The target is a NusG-like N-terminal domain-containing protein from Hyphomicrobiales. Its site combines one face of a helix with neighbouring strands and loops, where aromatic and aliphatic side chains lie among charged ones.

Target sequence: MMAIDVKRLNEADAINLDRCYAASDRQIAANRRQQALLAAAGEDGIERRWAIIKVAPRRENDVDKSMSSALIEHWLPLRRADKTIGGRRRATEGEGVWILAWPGYLFVHVADTPAAWAGIASIKHVVSVLGVEGRPFFLTDKIMLKIKAELATLKEVPCNAGMMFRKGEHVRVASGPFASFPGAVTELGAGSHEGRAKVEVMIFGRVVPVELDLAQLAKRE

Our starting point is a 64-residue helical minibinder: MNEAMLTMLRILIEEDLDLAEALMEQFGDPIERDAEQDDDGDGEGAAAYQEFLDLREELRERRR

In silico complex, binder last:
């Protein structure tokens, strides 16, 4: 069930547009988007509350950046991960790996108004807000602190460093028939191909596109 | 991953039953799949699934 009533927002917008004189449609649309983003950032003075949103898989960092750019207070939960046992790369002191604690989820601190939620919904890759019967679940500051504290106490998980690769990242093949060759990630797998990547491997001056497990890749030194 | 999911559920079952239930609906399948694929012999996936079931039963008891 969608937490935001899109029909209600559309009806309000239609009424406003019908009553405007011949002002530029460009100016009206820009003003509404800007006002929605400002409302999501808390510029209207209404008390902000924490909520959880679902985001498109593997797009959590993109949404994180978009929220930061819009000055929307938010939290993308991360936890520490270690290299696999016998790893091909050694972590130096202070070079721990951070992975998503709850993939597909992000916390936002926003006012509970239709304008603020329209701003949140306007951000690419936001799927929905966790809620019931059109009302978001809200978390108190006490609960948020408890979640953050408990997440910080979790042991580091074994992590294949390859699971944190990005499109366009330069890599080295660590195992398999292409081991030791450099390459660049061109695509990350989704769905049934999750945990795999398409890599353009450089072999003696030639670029060869191959699909590899993330476990077969290592960060370029 | 299962540990982080269970941590959130343990907190929320004490604080917000509606949210806990909604997240149990989201987390149940991944935790169950991990338990079904746990052939290492340490039983960590099976133990995580058992804790999830215990939390779900606790939630149901609290709603009565």
């Amino acid at each position: 069930m969608m937490a935001i009533d899109v029909k209600r927002l559309n009806e309000a917008d239609a009424i406003n547009l019908d009553r405007c004189y011949a002002a530029s449609d460009r100016q009206i649309a820009a003003n509404r988007r800007q006002q929605a983003l400002l409302a999501a950032a808390g510029e209207d003075g209404i008390e902000r509350r924490w909520a959880i949103i679902k985001v498109a898989p593997r797009r959590e960092n993109d949404v994180d950046k978009s929220m930061s750019s819009a000055l929307i207070e938010h939290w993308l939960p991360l936890r520490r991960a270690d290299k696999t046992i016998g790893g091909r790369r050694r972590a130096t002191e202070g070079e721990g790996v951070w992975i998503l604690a709850w993939p597909g989820y992000l916390f936002v601190h926003v006012a509970d108004t239709p304008a603020a939620w329209a701003g949140i919904a306007s951000i690419k890759h936001v799927v929905s807000v966790l809620g019931v019967e059109g009302r978001p679940f809200f978390l108190t500051d006490k609960i948020m602190l408890k979640i953050k504290a408990e997440l910080a106490t979790l042991k580091e998980v074994p992590c294949n460093a390859g699971m944190m690769f990005r499109k366009g990242e330069h890599v080295r093949v660590a195992s398999g028939p292409f081991a030791s060759f450099p390459g660049a990630v061109t695509e990350l797998g989704a769905g049934s191909h999750e945990g795999r990547a398409k890599v353009e491997v450089m072999i003696f001056g030639r670029v060869v596109p191959v699909e590899l497990d993330l476990a077969q890749l290592a960060k370029r030194e | 991953m299962n540990e982080a999911m269970l941590t959130m559920l343990r907190i929320l079952i004490e604080e917000d039953l509606d949210l806990a239930e909604a997240l149990m609906e989201q987390f149940g399948d991944p935790i169950e799949r991990d338990a079904e694929q746990d052939d290492d012999g340490d039983g960590e996936g099976a133990a995580a699934y058992q804790e999830f079931l215990d939390l779900r039963e606790e939630l149901r008891e609290r709603r009565r």

Nothing here is measured in a laboratory: every structure is computed, and every outcome is a prediction.

The binder's first helix lies against the target's W102 and the helical stretch from K142 to E150. Its second helix crosses the target's F137 and reaches K54 and Y105. Each variant is built on, and compared with, the best design so far, which we call the baseline.

If we make I11→E + L12→F, does the binder lose its grip? Yes, the predicted grip loosens drastically, and we keep the start. In the first helix, I11 rests against the target's K146, I147 and E150, while L12 only grazes its I143. The variant has no reliable pose, so we cannot read its contacts. Putting a negative charge beside a target isoleucine and glutamate is a plausible cause, though the bulkier phenylalanine may contribute.

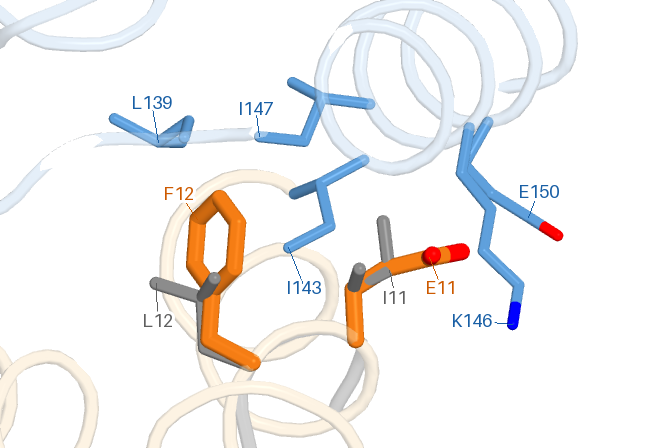
I11→E + L12→F laid onto the earlier pose near the target's I143, K146, I147 and E150, with old side chains gray, new ones orange and target residues blue. Dashes in these pictures mark polar contacts in a single prediction; the text follows the consensus of the predictions, so the two can differ.

Could you say whether T7→M + E44→S is favourable for binding? Yes, it is predicted to be favourable, and both changes enter the baseline. T7, in the first helix, touches only the target's E150. As the pose shifts, M7 keeps that contact and also reaches the target's W102 and L151, as a long, flexible, nonpolar side chain can. Position 44, in the third helix, makes no lasting contact either way, so methionine is the likelier contributor, although it is not tested alone.

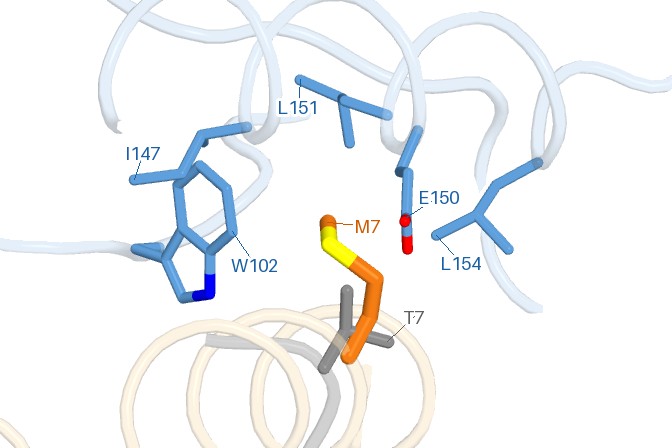
T7→M among the target's W102, I147, E150, L151 and L154.

Does Q37→L + D39→E strengthen or weaken the complex? It does neither in the prediction, and the baseline stands. Position 37 lies in the second helix and position 39 in the following loop. Neither holds the target steadily before or after, which fits the lack of effect.

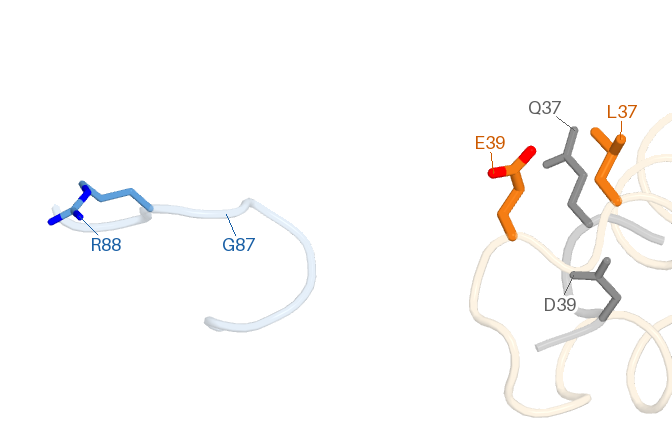
Q37→L + D39→E with the target's G87 and R88.

Would M5→F + D40→L outcompete the baseline for the target? No, it is predicted to lose, so we leave it behind. In the first helix, F5 leans on the target's W102, which M5 merely brushes; loop position 40 stays out of contact. But the pose moves, and although the binder's L12, L23 and F27 gain contacts, its A4 and M7 both let go of W102. One better aromatic contact may come at the expense of its neighbours.

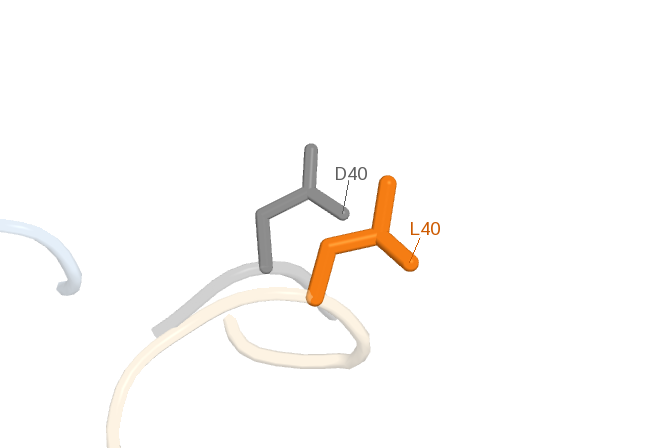
D40→L, with the old binder laid onto the new pose and no target residue close enough to draw.

With D18→M + Q26→V, would the binder hold on more firmly? No, the computed hold is far weaker, and neither change is kept. Both sit in the second helix. D18 has a faint contact with the target's F137, which M18 lacks. Q26 hydrogen-bonds to the target's Y105, whereas the short, nonpolar valine cannot and only skims the ring. That missing bond is a reasonable suspect.

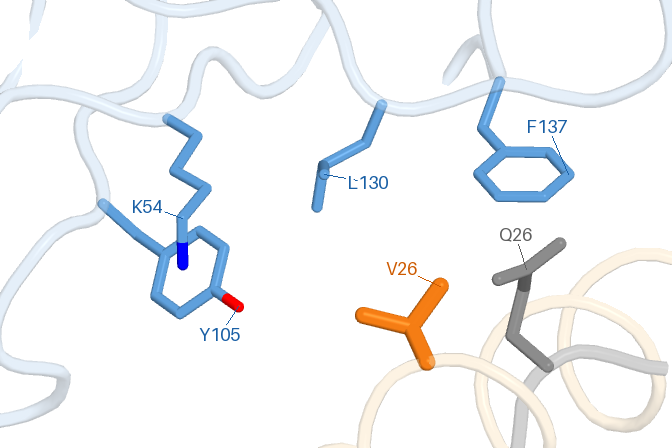
Q26→V near the target's K54, Y105, L130 and F137.

Does the grip loosen if we introduce D18→W + F27→V? Yes, it is predicted to loosen greatly, so the baseline stays. W18 finds no steady partner. In the second helix, F27 lies against the target's W102 and Y105, and the smaller valine reaches neither. The binder shifts, gaining contacts through L12, E15 and L23 but losing the hydrogen bonds from A4 to the target's W102 and from Q26 to its Y105, along with M7's contact with W102. The large ring may help seat the binder.

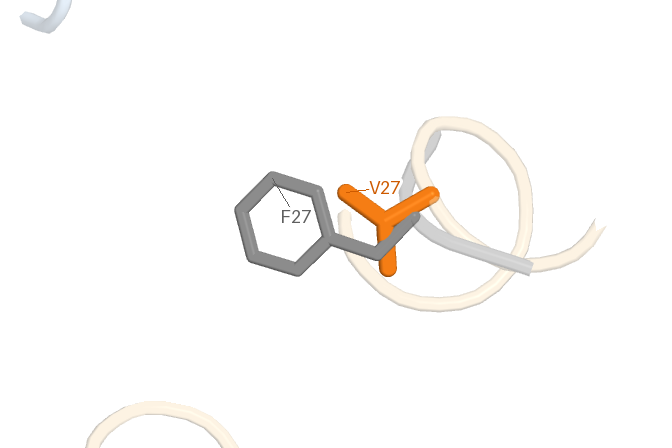
F27→V, with the old binder laid onto the new pose and no target residue within drawing range.

Is D38→E + G41→N a favourable change? No, it is strongly unfavourable in the prediction, and we discard it. Both positions are in the loop after the second helix, with no stable target contact before or after. Yet the pose shifts: the binder's N2, L12 and E15 gain contacts, while its Q26 loses the bond to the target's Y105. Local contacts do not explain this; the loop's shape may matter.

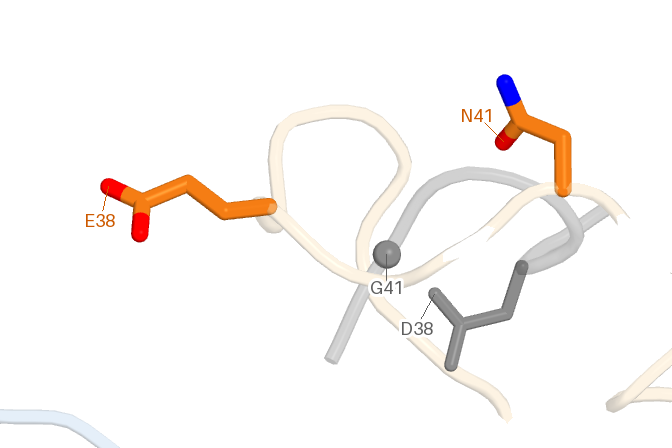
G41→N + D38→E, with the old binder laid onto the new pose and no target residue near enough to show.

Is the complex stronger or weaker with Q37→E + G41→P? It is modelled as much weaker, and the baseline holds. Again neither position engages the target, and again the binder moves, with N2 bonding to the backbone of the target's A101 and Q26 releasing its Y105. Both variants that replace G41 fare badly, suggesting that this loop needs glycine's backbone freedom, although each carries a second change.

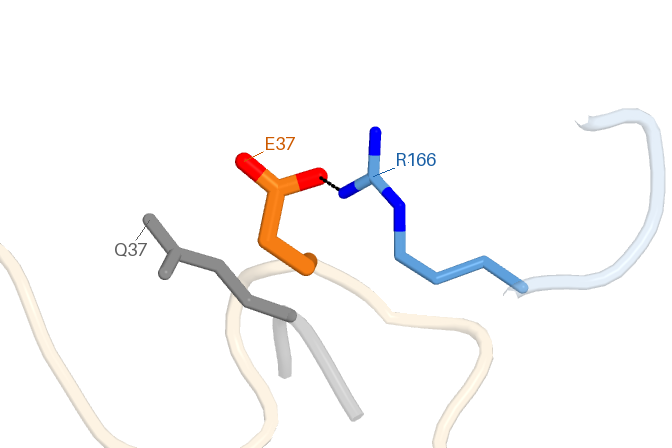
Q37→E with the target's R166, the old binder laid onto the new pose.

In a contest with the baseline, would A4→P + L19→V win? Yes, it is predicted to win, and it becomes the baseline. A4 touches the target's A101 and W102 and makes a backbone hydrogen bond to W102. P4 keeps all this and adds the target's R79, L151 and L154. Proline is often comfortable in a helix's first turn, and here its ring seems to fill a hollow. In the second helix, V19 keeps the target's F137 but gives up L139, while the binder's L12 and L23 settle onto the target's I143 and F137. We cannot divide the credit.

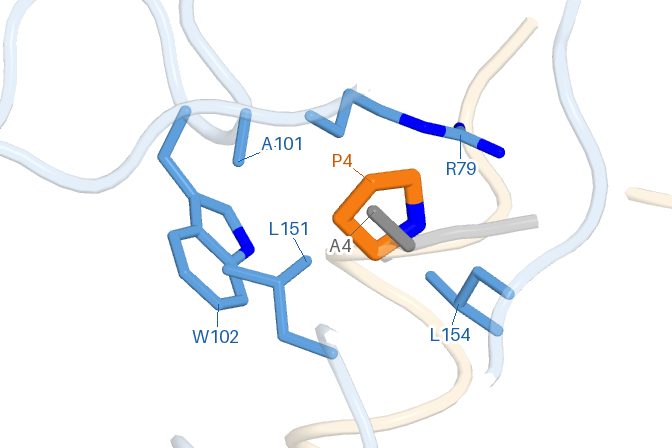
A4→P among the target's R79, A101, W102, L151 and L154.

Would the binder be held more firmly with M1→S + Q26→E? Yes, the predicted hold is firmer, and we carry both forward. At the binder's tip, M1 hardly meets the target's R79, whereas S1 hydrogen-bonds to it. E26 preserves glutamine's bond to the target's Y105 and contact with L130, rests against Y105, and adds a salt bridge to K54. Glutamate offers the same reach with a charge that suits lysine. Together the changes apparently outweigh two losses: E3's salt bridge to the target's R79 and F27's contact with its W102.

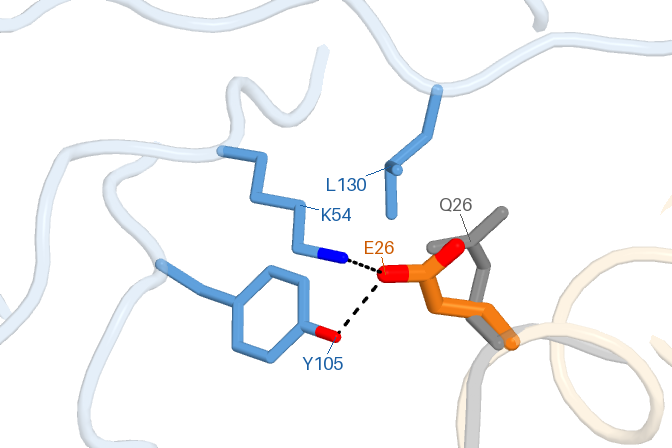
Q26→E beside the target's K54, Y105 and L130, with the old binder laid onto the new pose.

If we now make D18→E + L23→M, does the grip slip? No, the predicted grip stays about the same, and we retain the baseline. Both second-helix side chains grow longer: E18 meets the target's V132 more fully, and M23 reaches its L130 as well as F137. The binder's E15 and F27 also gain contacts, while M5 leaves the target's W102. Extra contact need not mean a better design.

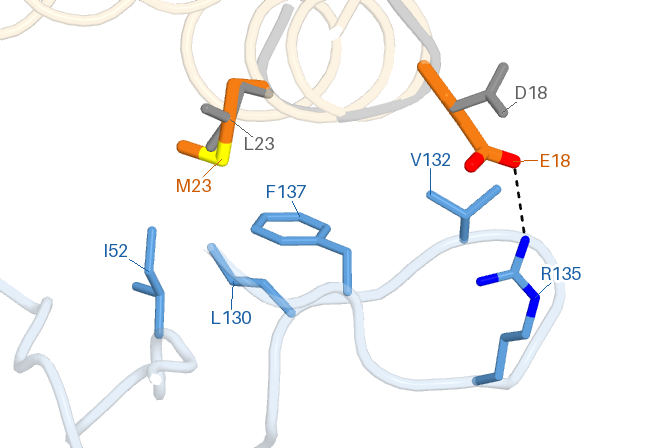
L23→M + D18→E near the target's I52, L130, V132, R135 and F137.

And is D18→E + Q37→A favourable? It is predicted to be neutral, so it is not adopted. E18 again rests on the target's V132, which aspartate only grazes, and position 37 remains out of contact. This second neutral result suggests that the V132 contact adds little.

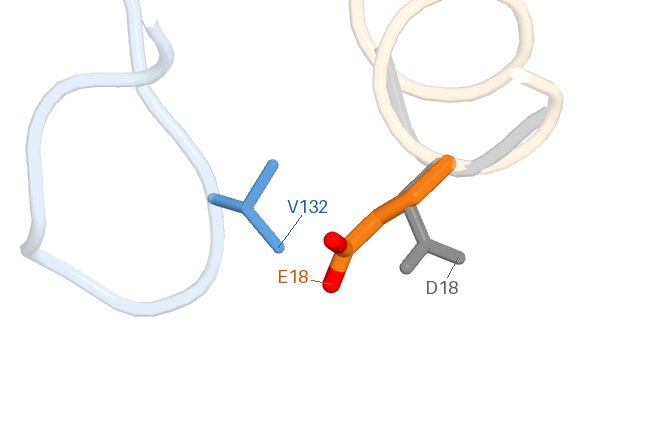
D18→E beside the target's V132.

Does L23→I + D38→N make for a stronger or a weaker complex? The prediction is weaker, and we set it aside. I23 touches the target's F137 just as leucine does, and loop position 38 still has no steady partner. Elsewhere, M8 gains the target's I147, but P4's backbone bond and M5's contact with the target's W102 disappear. Isoleucine's branching near the backbone might disturb the helix, though the contacts do not reveal which change is responsible.

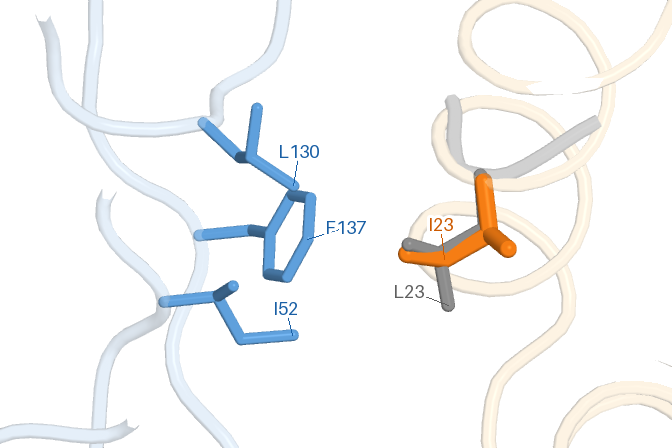
L23→I near the target's I52, L130 and F137.

Could E15→D + L23→Q beat the baseline to the target? No, it is expected to lose by a wide margin, and it is dropped. E15, in the first helix, forms salt bridges with the target's K142 and K146 and lies against its I143; L23 covers its F137. No trustworthy pose emerges for the variant. Aspartate may be too short to serve both lysines, and glutamine's polar end probably suits a phenyl ring less well than leucine does.

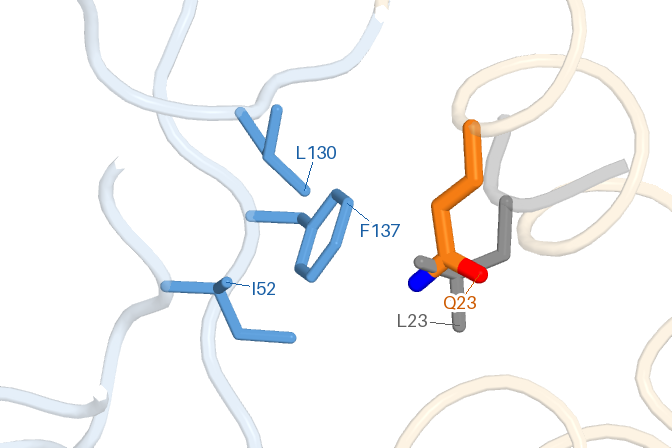
L23→Q laid onto the earlier pose, near the target's I52, L130 and F137.

Would M7→L + L12→Y give a firmer hold? No, the modelled hold is far less firm, and the baseline remains. M7 spans the target's W102, E150 and L151, but L7 has no lasting contact. L12 sits on the target's I143, whereas Y12 meets its F137. The pose shifts, breaking both of E15's salt bridges and pulling A22 off the target's F137. Leucine may lack methionine's reach, or tyrosine may crowd the interface; both variants with an aromatic residue at position 12 do badly.

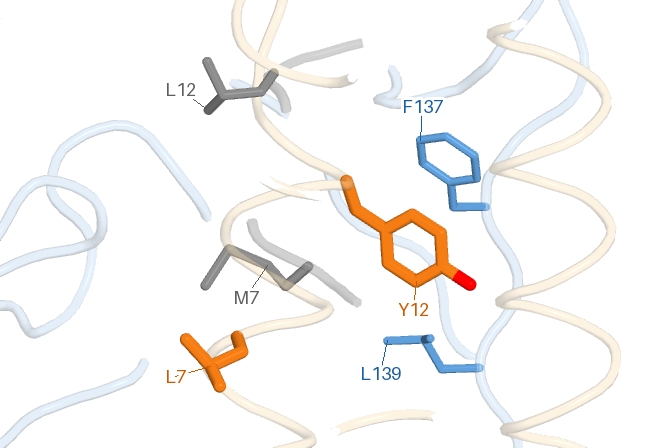
M7→L + L12→Y near the target's F137 and L139, with the old binder laid onto the new pose.

The best design overall therefore carries M1→S + A4→P + T7→M + L19→V + Q26→E + E44→S. It is predicted to bind far better than the start, with a confidently modelled interface.

Final sequence: SNEPMLMMLRILIEEDLDVAEALMEEFGDPIERDAEQDDDGDGSGAAAYQEFLDLREELRERRR

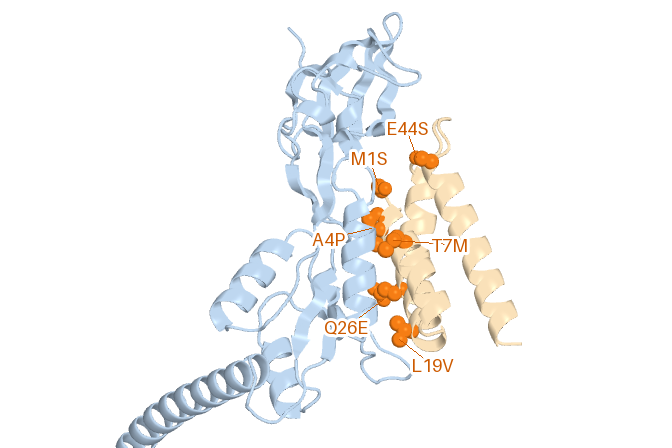
The whole final complex, with the target pale blue, the binder pale orange and the side chains that differ from the start as orange spheres.

So what does this target want? The predictions favour nonpolar side chains gathered around its W102: proline at binder position 4 and methionine at 7, supported by M5 and M8. Along the target's helix, they favour aliphatic residues at binder positions 11 and 12. The binder's V19, A22 and L23 cover the target's F137, and an aromatic ring at 27 meets its Y105.

Around this core, the favoured polar residues are serine at binder position 1 for the target's R79, glutamate at 15 for its K142 and K146, and glutamate at 26 for its K54 and Y105.

Because the changes come in pairs, the warnings are inferences. The predictions argue against charge at binder position 11, aromatic bulk at 5 or 12, shorter side chains at 7, 15, 26 or 27, and isoleucine or glutamine at 23. They also favour leaving the binder's loop alone at D38 and G41, even though neither steadily touches the target.